The target is a DUF4307 domain-containing protein from Actinomycetes: MSTMAQRGAVTWRLILATASAIGVVSVTAWYFFGQSEPTPWNKPARVDGAVVQLTYTGSECRDGARADVDEDPKRVTITVRETVRAMSCSDVGVSYDIHVRLDAPLGDRELVDGACQMPKYAHYIVCGQNKTTVEPISR

The starting binder is a nanobody: QVQLQESGGGLVEAGGSLRLSCLGSGLILSRYDMGWFRQAPGKEREFVASITSVLGIPNYADSVKGRFTISRDNAKNTVYLQMSSLKPEDTAVYYCAGQRPGQPPVWGQGTQVTVSS

Structure prediction before any mutation:
């Protein structure tokens, strides 16, 4: 009788402990690896077929960056996101390169900076016009 | 105290040239993304040209590409807009602006450019 009740109590404790651990690990992972800030990239973009070469001015304390790409038949939206975990960093800007391969050549599609569509960043000088100019990659 | 001062505006005939200057006072312009904007009467302010802080990469509005050149001289703490082949449509007040990431832009007071036909 007590063995079955004790097994039920242990099973519940293991389920609750596992769910709590998964929750803590998930929140911790989201906090340290999910934190990123959109950053407008420099114009013009350099394009060769399906390869887009971007630069942006970022933090000298950058931990990483990624490019989120959304391709539509008439437009390609690229949003660069920078991760900086340092609580304090100089205000010195550093130029970083981002290479993006599209699923198809850019062609006649409009290239758009996703960060420039956000109200927080729309006033940036590198967001100065509504559409992005592009230039061929220099060889 | 941060301040941008434009100069070099004036009256010029169509097809002529002007060079606008933007002098930084109390800030180091080489650390700023810099830009030129213009506003004609009854119109919204529009982008003309920009130059990035680190690599000095220029960018131009389609309406001025091939006619205008943005540059910077870090030794003089100055940004330039060389305007050539000017048209009456280029008549506007031209503003210099500077920006660092995460900060609002700093604006100059503007300089008038008038292109007569």
């Amino acid at each position: 009788m007590s063995t079955m009740a004790q097994r039920g109590a242990v099973t519940w404790r293991l389920i609750l402990a596992t769910a709590s651990a998964i929750g803590v690990v998930s929140v911790t992972a989201w906090y340290f690896f999910g934190q990123s800030e959109p950053t407008p990239w420099n114009k013009p973009a350099r394009v060769d077929g399906a390869v887009v070469q971007l630069t942006y001015t970022g933090s000298e304390c950058r931990d990483g960056a990624r490019a989120d790409v959304d391709e539509d038949p008439k437009r390609v939206t690229i949003t660069v996101r920078e991760t900086v975990r340092a609580m304090s960093c100089s205000d010195v800007g550093v130029s970083y390169d981002i290479h993006v391969r599209l699923d198809a050549p850019l062609g006649d599609r409009e290239l758009v900076d996703g960060a420039c569509q956000m109200p927080k960043y729309a006033h940036y000088i590198v967001c100065g016009q509504n559409k992005t100019t592009v230039e061929p990659i220099s060889r | 105290q941060v301040q941008l001062q434009e100069s070099g505006g004036g009256l010029v005939e169509a097809g002529g040239s002007l060079r606008l200057s933007c002098l930084g006072s109390g800030l180091i312009l080489s650390r700023y993304d810099m830009g030129w904007f213009r506003q004609a009467p009854g119109k919204e302010r529009e982008f003309v040209a920009s130059i990035t802080s680190v690599l000095g990469i220029p960018n131009y509005a389609d309406s001025v590409k091939g006619r205008f050149t943005i540059s910077r001289d870090n030794a003089k703490n100055t940004v330039y807009l060389q305007m050539s082949s000017l048209k009456p449509e280029d008549t506007a007040v031209y503003y210099c602006a500077g920006q660092r990431p995460g900060q609002p832009p700093v604006w100059g007071q503007g300089t008038q450019v008038t292109v007569s036909s």

At the site, the nanobody's CDR3 meets target H123, Y124, I125 and D91. CDR2 lies against target N42 to P44, T55 and S95, while framework F37 and F47 cover target I125, G128 and Q129. Numbering is sequential along each chain, and all mutations are in the binder. Every structure and outcome here is computed, not measured.

Is T52W/S53T/L55F/I57F a stronger or weaker binder than the start? In CDR2, T52 rests on target N42 and L55 on target T55 and S95, while S53 and I57 only graze the surface. Much weaker, the prediction says. No reliable pose emerges, perhaps because three new aromatic rings crowd a mostly polar patch.

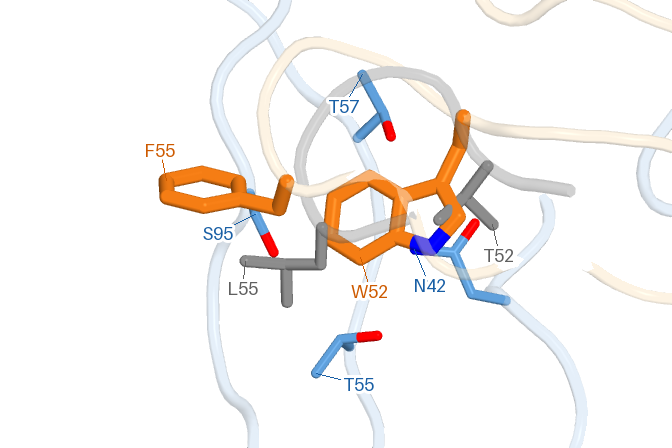
T52W and L55F beside target N42, T55, T57 and S95, with old side chains gray, new ones orange and target residues blue. In every panel, a dashed line is a polar contact in that particular model; a bond that most other predictions lack is treated as absent in the text.

Does G35I/R100L damage the interface? G35 in CDR1 skims target I125, and R100 in CDR3 forms a salt bridge and backbone hydrogen bond with target D91. Yes, predicted binding suffers badly. The mutant finds no convincing pose. Leucine cannot pair with aspartate, and isoleucine may not fit where glycine sat.

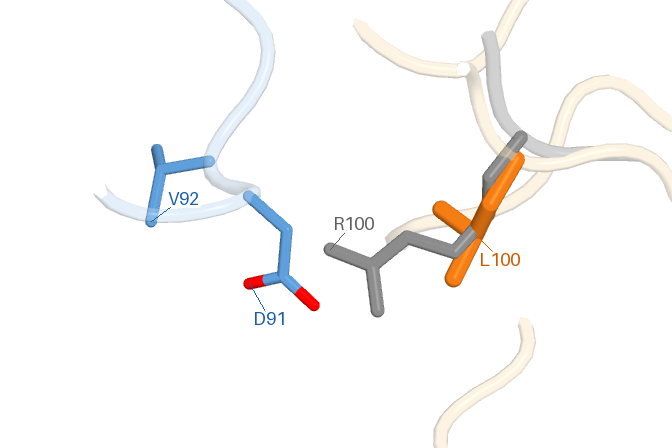
R100L overlaid on the earlier pose, near target D91 and V92.

Would D33E/T52I/G98R/P105K harm binding? D33 and G98 brush target I125, T52 touches target N42, and P105 lies on target H123. It would; predicted binding falls sharply. With no dependable pose, the cause is unclear, though long charged side chains may sit poorly around I125.

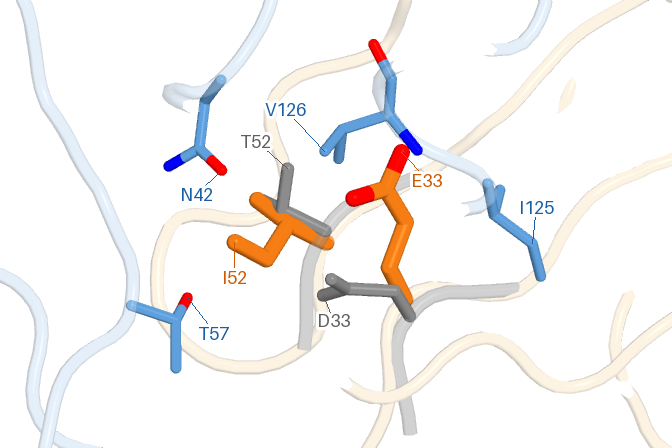
D33E and T52I overlaid on the earlier pose, near target N42, T57, I125 and V126.

What's the binding outcome of N59I/Q99Y? N59 in CDR2 contacts target K43 and P44 and hydrogen-bonds to T133. Q99 in CDR3 lies on target Y124 and I125, bonding to H123 and the I125 backbone. A large predicted reduction. The pose becomes uncertain, plausibly because both hydrogen-bonding amides are gone.

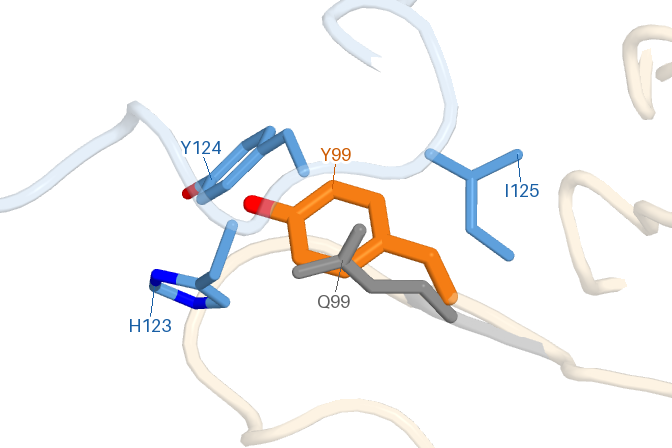
Q99Y overlaid on the earlier pose, near target H123, Y124 and I125.

Does I57R/G102R help, hurt or do neither? I57 lightly touches target N42 to P44 and T55, and the G102 backbone hydrogen-bonds to target Y124. It helps, by prediction, and becomes the working design. R102 reaches from CDR3 to form salt bridges with target E37 and E82, while R57 only grazes target T55. Charge pairing is the likelier explanation, though neither mutation is tested alone.

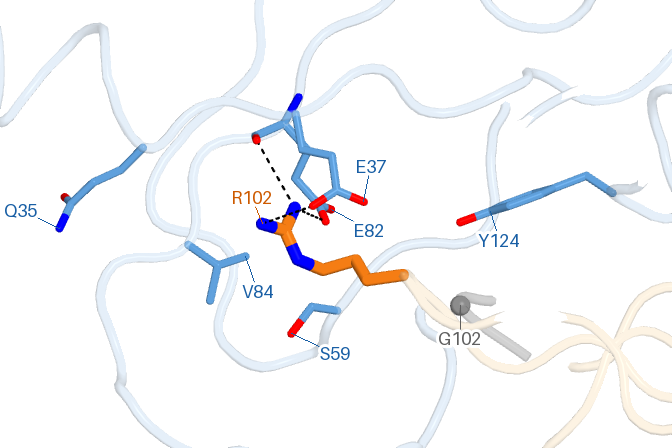
G102R among target E37, E82, V84 and Y124.

What's the likely effect of D33Q/G35R/N59D/G98R? D33 now hydrogen-bonds to target T57, G35 and G98 skim target I125, and N59 brushes target K43 and Q129. Likely a large loss in binding. The binder shifts to a different pose, with R35 bonding to target N42 and R98 to target D91. Arginines in place of glycines may not fit the original arrangement.

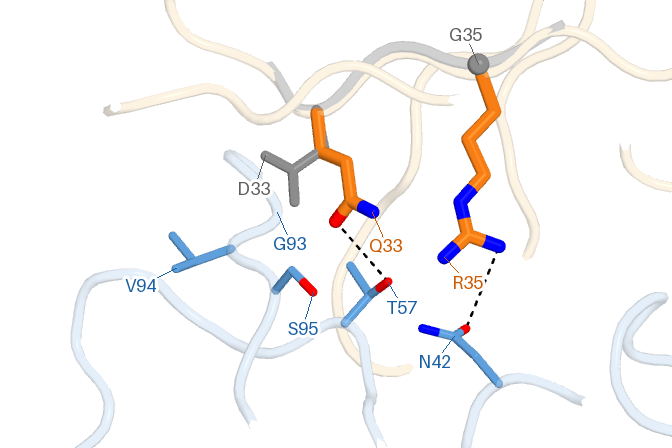
D33Q and G35R near target N42, T57 and G93, with the old binder overlaid on the mutant's pose.

Is P101V stronger or weaker than the working design? P101 in CDR3 sits on target G58, V92 and G93. Neither; it is predicted to be about on par, and is not kept. Valine covers target T57, G58 and S59 instead, apparently trading one small patch for another.

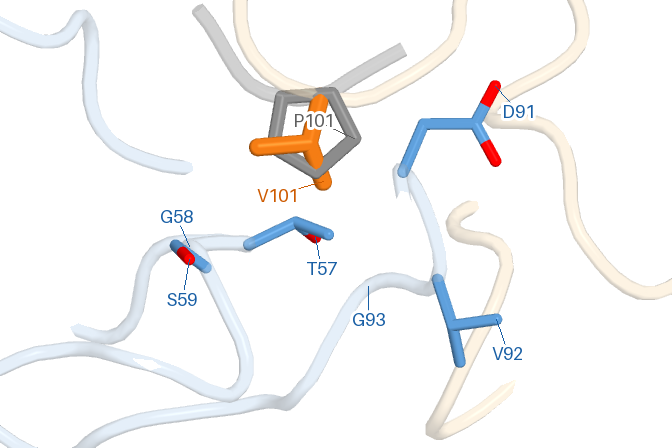
P101V beside target T57 to S59 and D91 to G93.

Does Y32S/N59D/G98N/R102T damage the interface? Y32 in CDR1 hydrogen-bonds to target D91, N59 and G98 make glancing contacts, and R102 pairs with target E37 and E82. Yes, modelled binding suffers heavily. No trustworthy pose remains. Losing the salt bridges is one suspect among four changes.

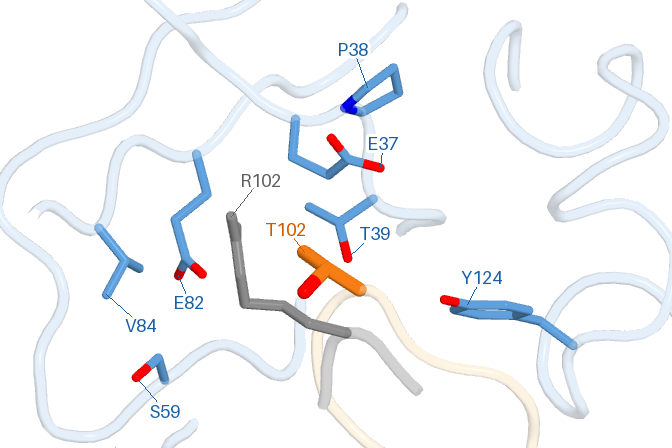
R102T near target E37, E82, V84 and Y124.

Would G35L/Q99F harm binding? Both G35 and Q99 border target I125, and Q99 hydrogen-bonds to its backbone. It would; expected binding drops steeply. The mutant has no settled pose. Phenylalanine cannot make that bond, and leucine may crowd I125.

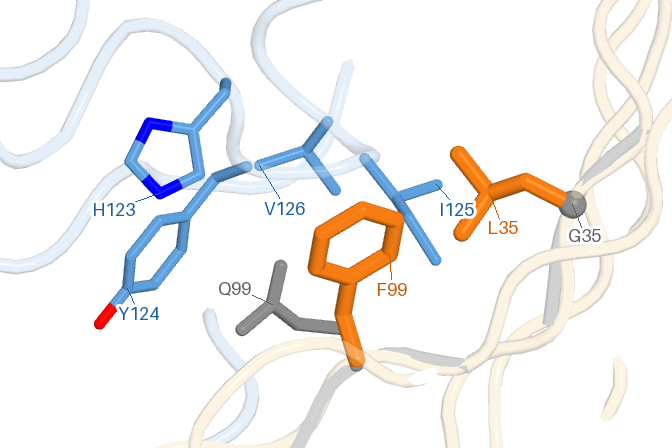
Q99F and G35L overlaid on the earlier pose, near target H123 to V126.

What's the binding outcome of Y32W/N59D/A97M/R102W? Y32 contacts target D91, N59 brushes target K43 and Q129, A97 rests on target I125, and R102 bridges target E37 and E82. A large predicted reduction. Again the pose is unreliable. Tryptophan offers the glutamates no positive charge, and methionine adds bulk beside I125; either could matter.

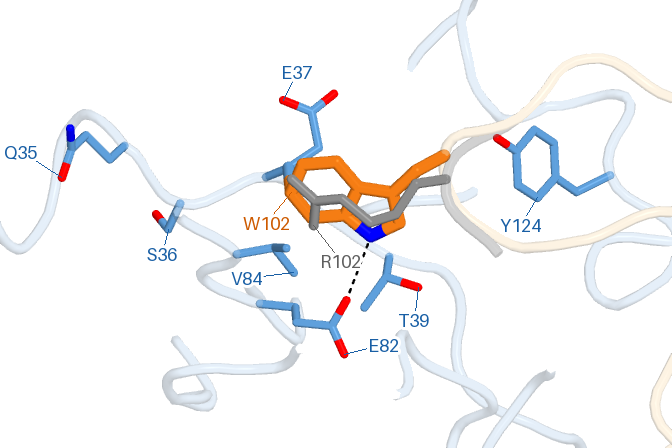
R102W near target E37, E82, V84 and Y124.

Does S50T/S53I/N59F/P101F help, hurt or do neither? In CDR2, S50 grazes target I125, S53 target T57 and G93, and N59 target K43 and Q129. P101 sits on target G58, V92 and G93. It hurts predicted binding, and is dropped. Both phenylalanines gain contacts, while I53 makes no lasting ones. The contacts do not readily explain the loss.

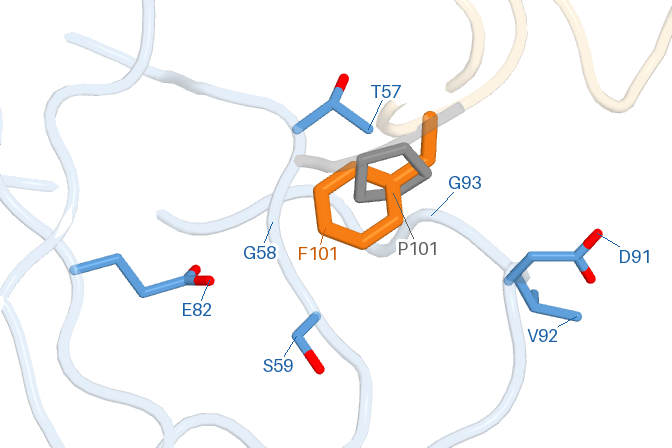
P101F near target T57 to S59, E82 and D91 to G93.

What's the likely effect of I28D/D33E? In CDR1, I28 stays clear of the target and D33 hydrogen-bonds to target T57. Likely a loss in binding. E33 keeps that bond and D28 stays clear, but binder Y32 lets go of target D91. A subtle change in loop shape is possible.

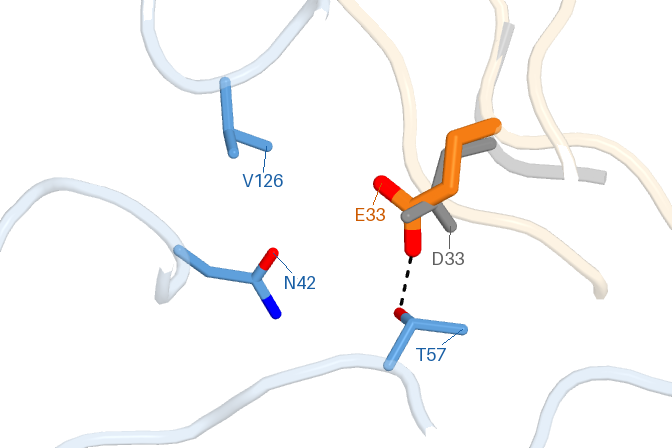
D33E beside target N42, T57 and V126.

Is P101F alone stronger or weaker than the working design? The proline, as before, covers target G58, V92 and G93. Stronger, the prediction says, and it becomes the working design. The ring spans target T57 to S59 and D91 to G93, where glycines probably leave room for a broad, flat side chain. This points to the CDR2 mutations as the trouble in S50T/S53I/N59F/P101F.

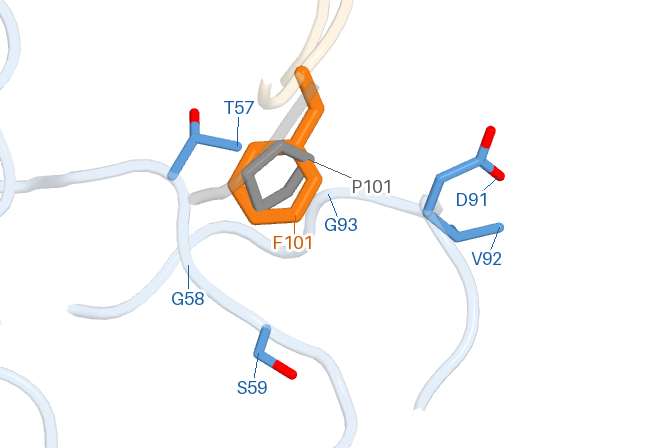
P101F against target T57 to S59 and D91 to G93.

Does R57Y damage the interface? R57 now hydrogen-bonds to target T55 and the P44 backbone, but lies close to the positive target R46. No, binding likely holds, though the working design keeps arginine. Tyrosine only skims target T55, so relief from repulsion may offset the lost bonds.

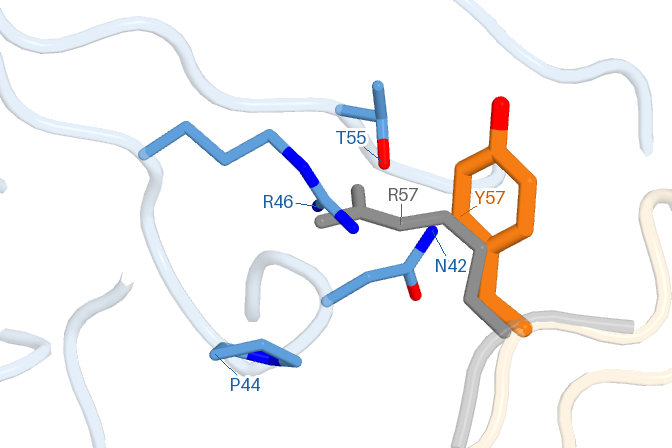
R57Y near target N42, P44, R46 and T55.

Would Q99Y/R100S harm binding? Q99 lies on target Y124 and I125 and bonds to the I125 backbone, while R100 now just brushes target D91. It would; predicted binding is far weaker. Y99 keeps the packing but bonds to Y124 instead, and S100 loses touch. The backbone bond or the positive charge near D91 may be hard to replace.

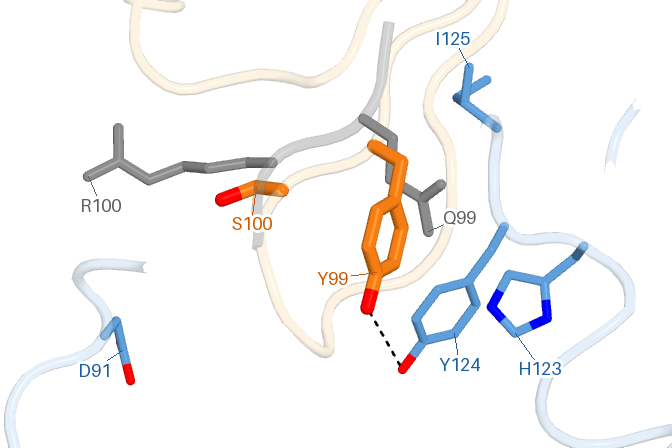
Q99Y and R100S near target D91, H123, Y124 and I125.

What's the binding outcome of L29S/R31L/Y32V/L55T? The three CDR1 residues have no stable target contact at this stage, and L55 rests on target S95. A predicted improvement, carried into the working design. V32 settles on target T57, while binder T55 only grazes S95. Elsewhere, D33 meets target I125, and R57 and R102 gain salt bridges to target E135 and E37. The binder may seat better overall, but no single mutation can take the credit.

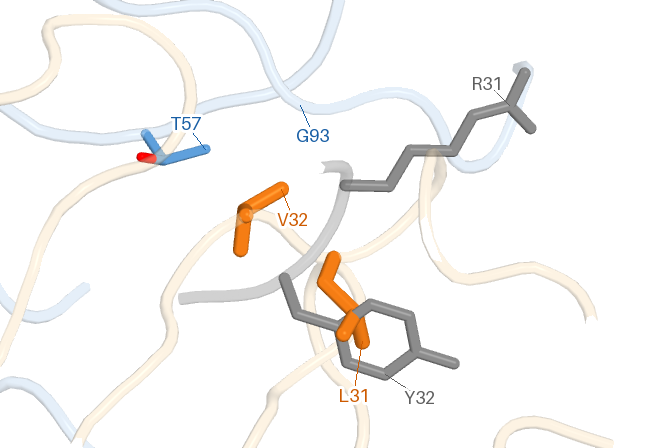
Y32V and R31L near target T57 and G93.

Does D33L/R102Y help, hurt or do neither? D33 lies against target I125, and R102 pairs with target E37 and E82. It hurts predicted binding greatly. L33 still meets I125, but Y102 offers only a hydrogen bond to E82, and binder R100 loses its salt bridge to target D91. Lost charge pairing is the likely cause.

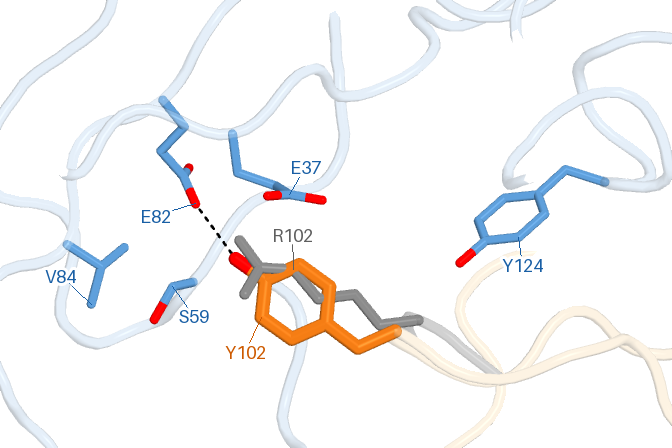
R102Y near target E37, E82, V84 and Y124.

What's the likely effect of G35R/G98S/F101Y/P104L? G35 and G98 skim target I125, F101 covers the patch around target G58 and G93, and P104 brushes target H123. Likely a large loss in binding. No credible pose forms. Every mutant that enlarges G35 or G98 fares badly, suggesting tight space, though each carries other changes.

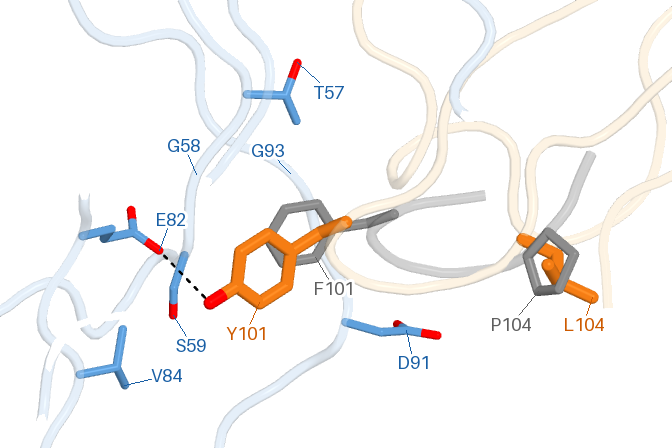
F101Y and P104L, with target T57 to S59, E82, D91 and G93.

The best design overall carries L29S/R31L/Y32V/L55T/I57R/P101F/G102R and is predicted to bind far better than the start: QVQLQESGGGLVEAGGSLRLSCLGSGLISSLVDMGWFRQAPGKEREFVASITSVTGRPNYADSVKGRFTISRDNAKNTVYLQMSSLKPEDTAVYYCAGQRFRQPPVWGQGTQVTVSS

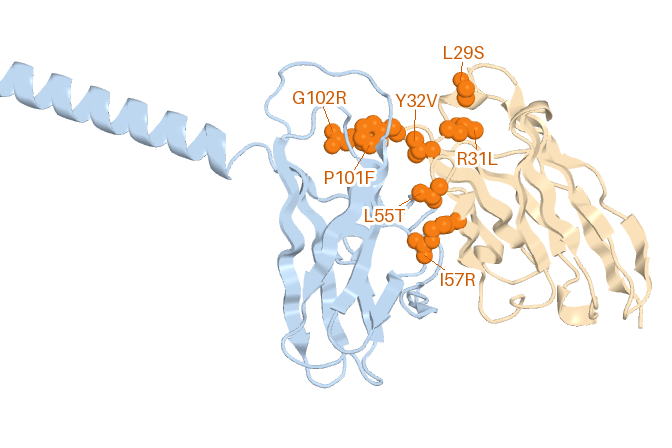
The final complex, with the target pale blue, the binder pale orange and changed side chains as orange spheres.

The predictions favor an interface led by CDR3. Binder position 101 suits phenylalanine across the target's glycine-rich patch, the only gain traced to a single mutation. On either side, they favor arginines: R100 for target D91, and R102 for target E37 and E82. Q99 supplies an amide for the target I125 backbone, with D33, A97 and P105 close around that isoleucine.

In support, binder V32 meets target T57, V54 meets target S95, N59 hydrogen-bonds to target Q129 and T133, and F37 and F47 cover target G128. Binder position 57 accepts arginine or tyrosine.

The predictions argue against enlarging G35 or G98, placing aromatics at 99, removing the charge at 100 or 102, or loading CDR2 with bulky hydrophobic residues. These cautions all come from combined mutations, so each is an inference.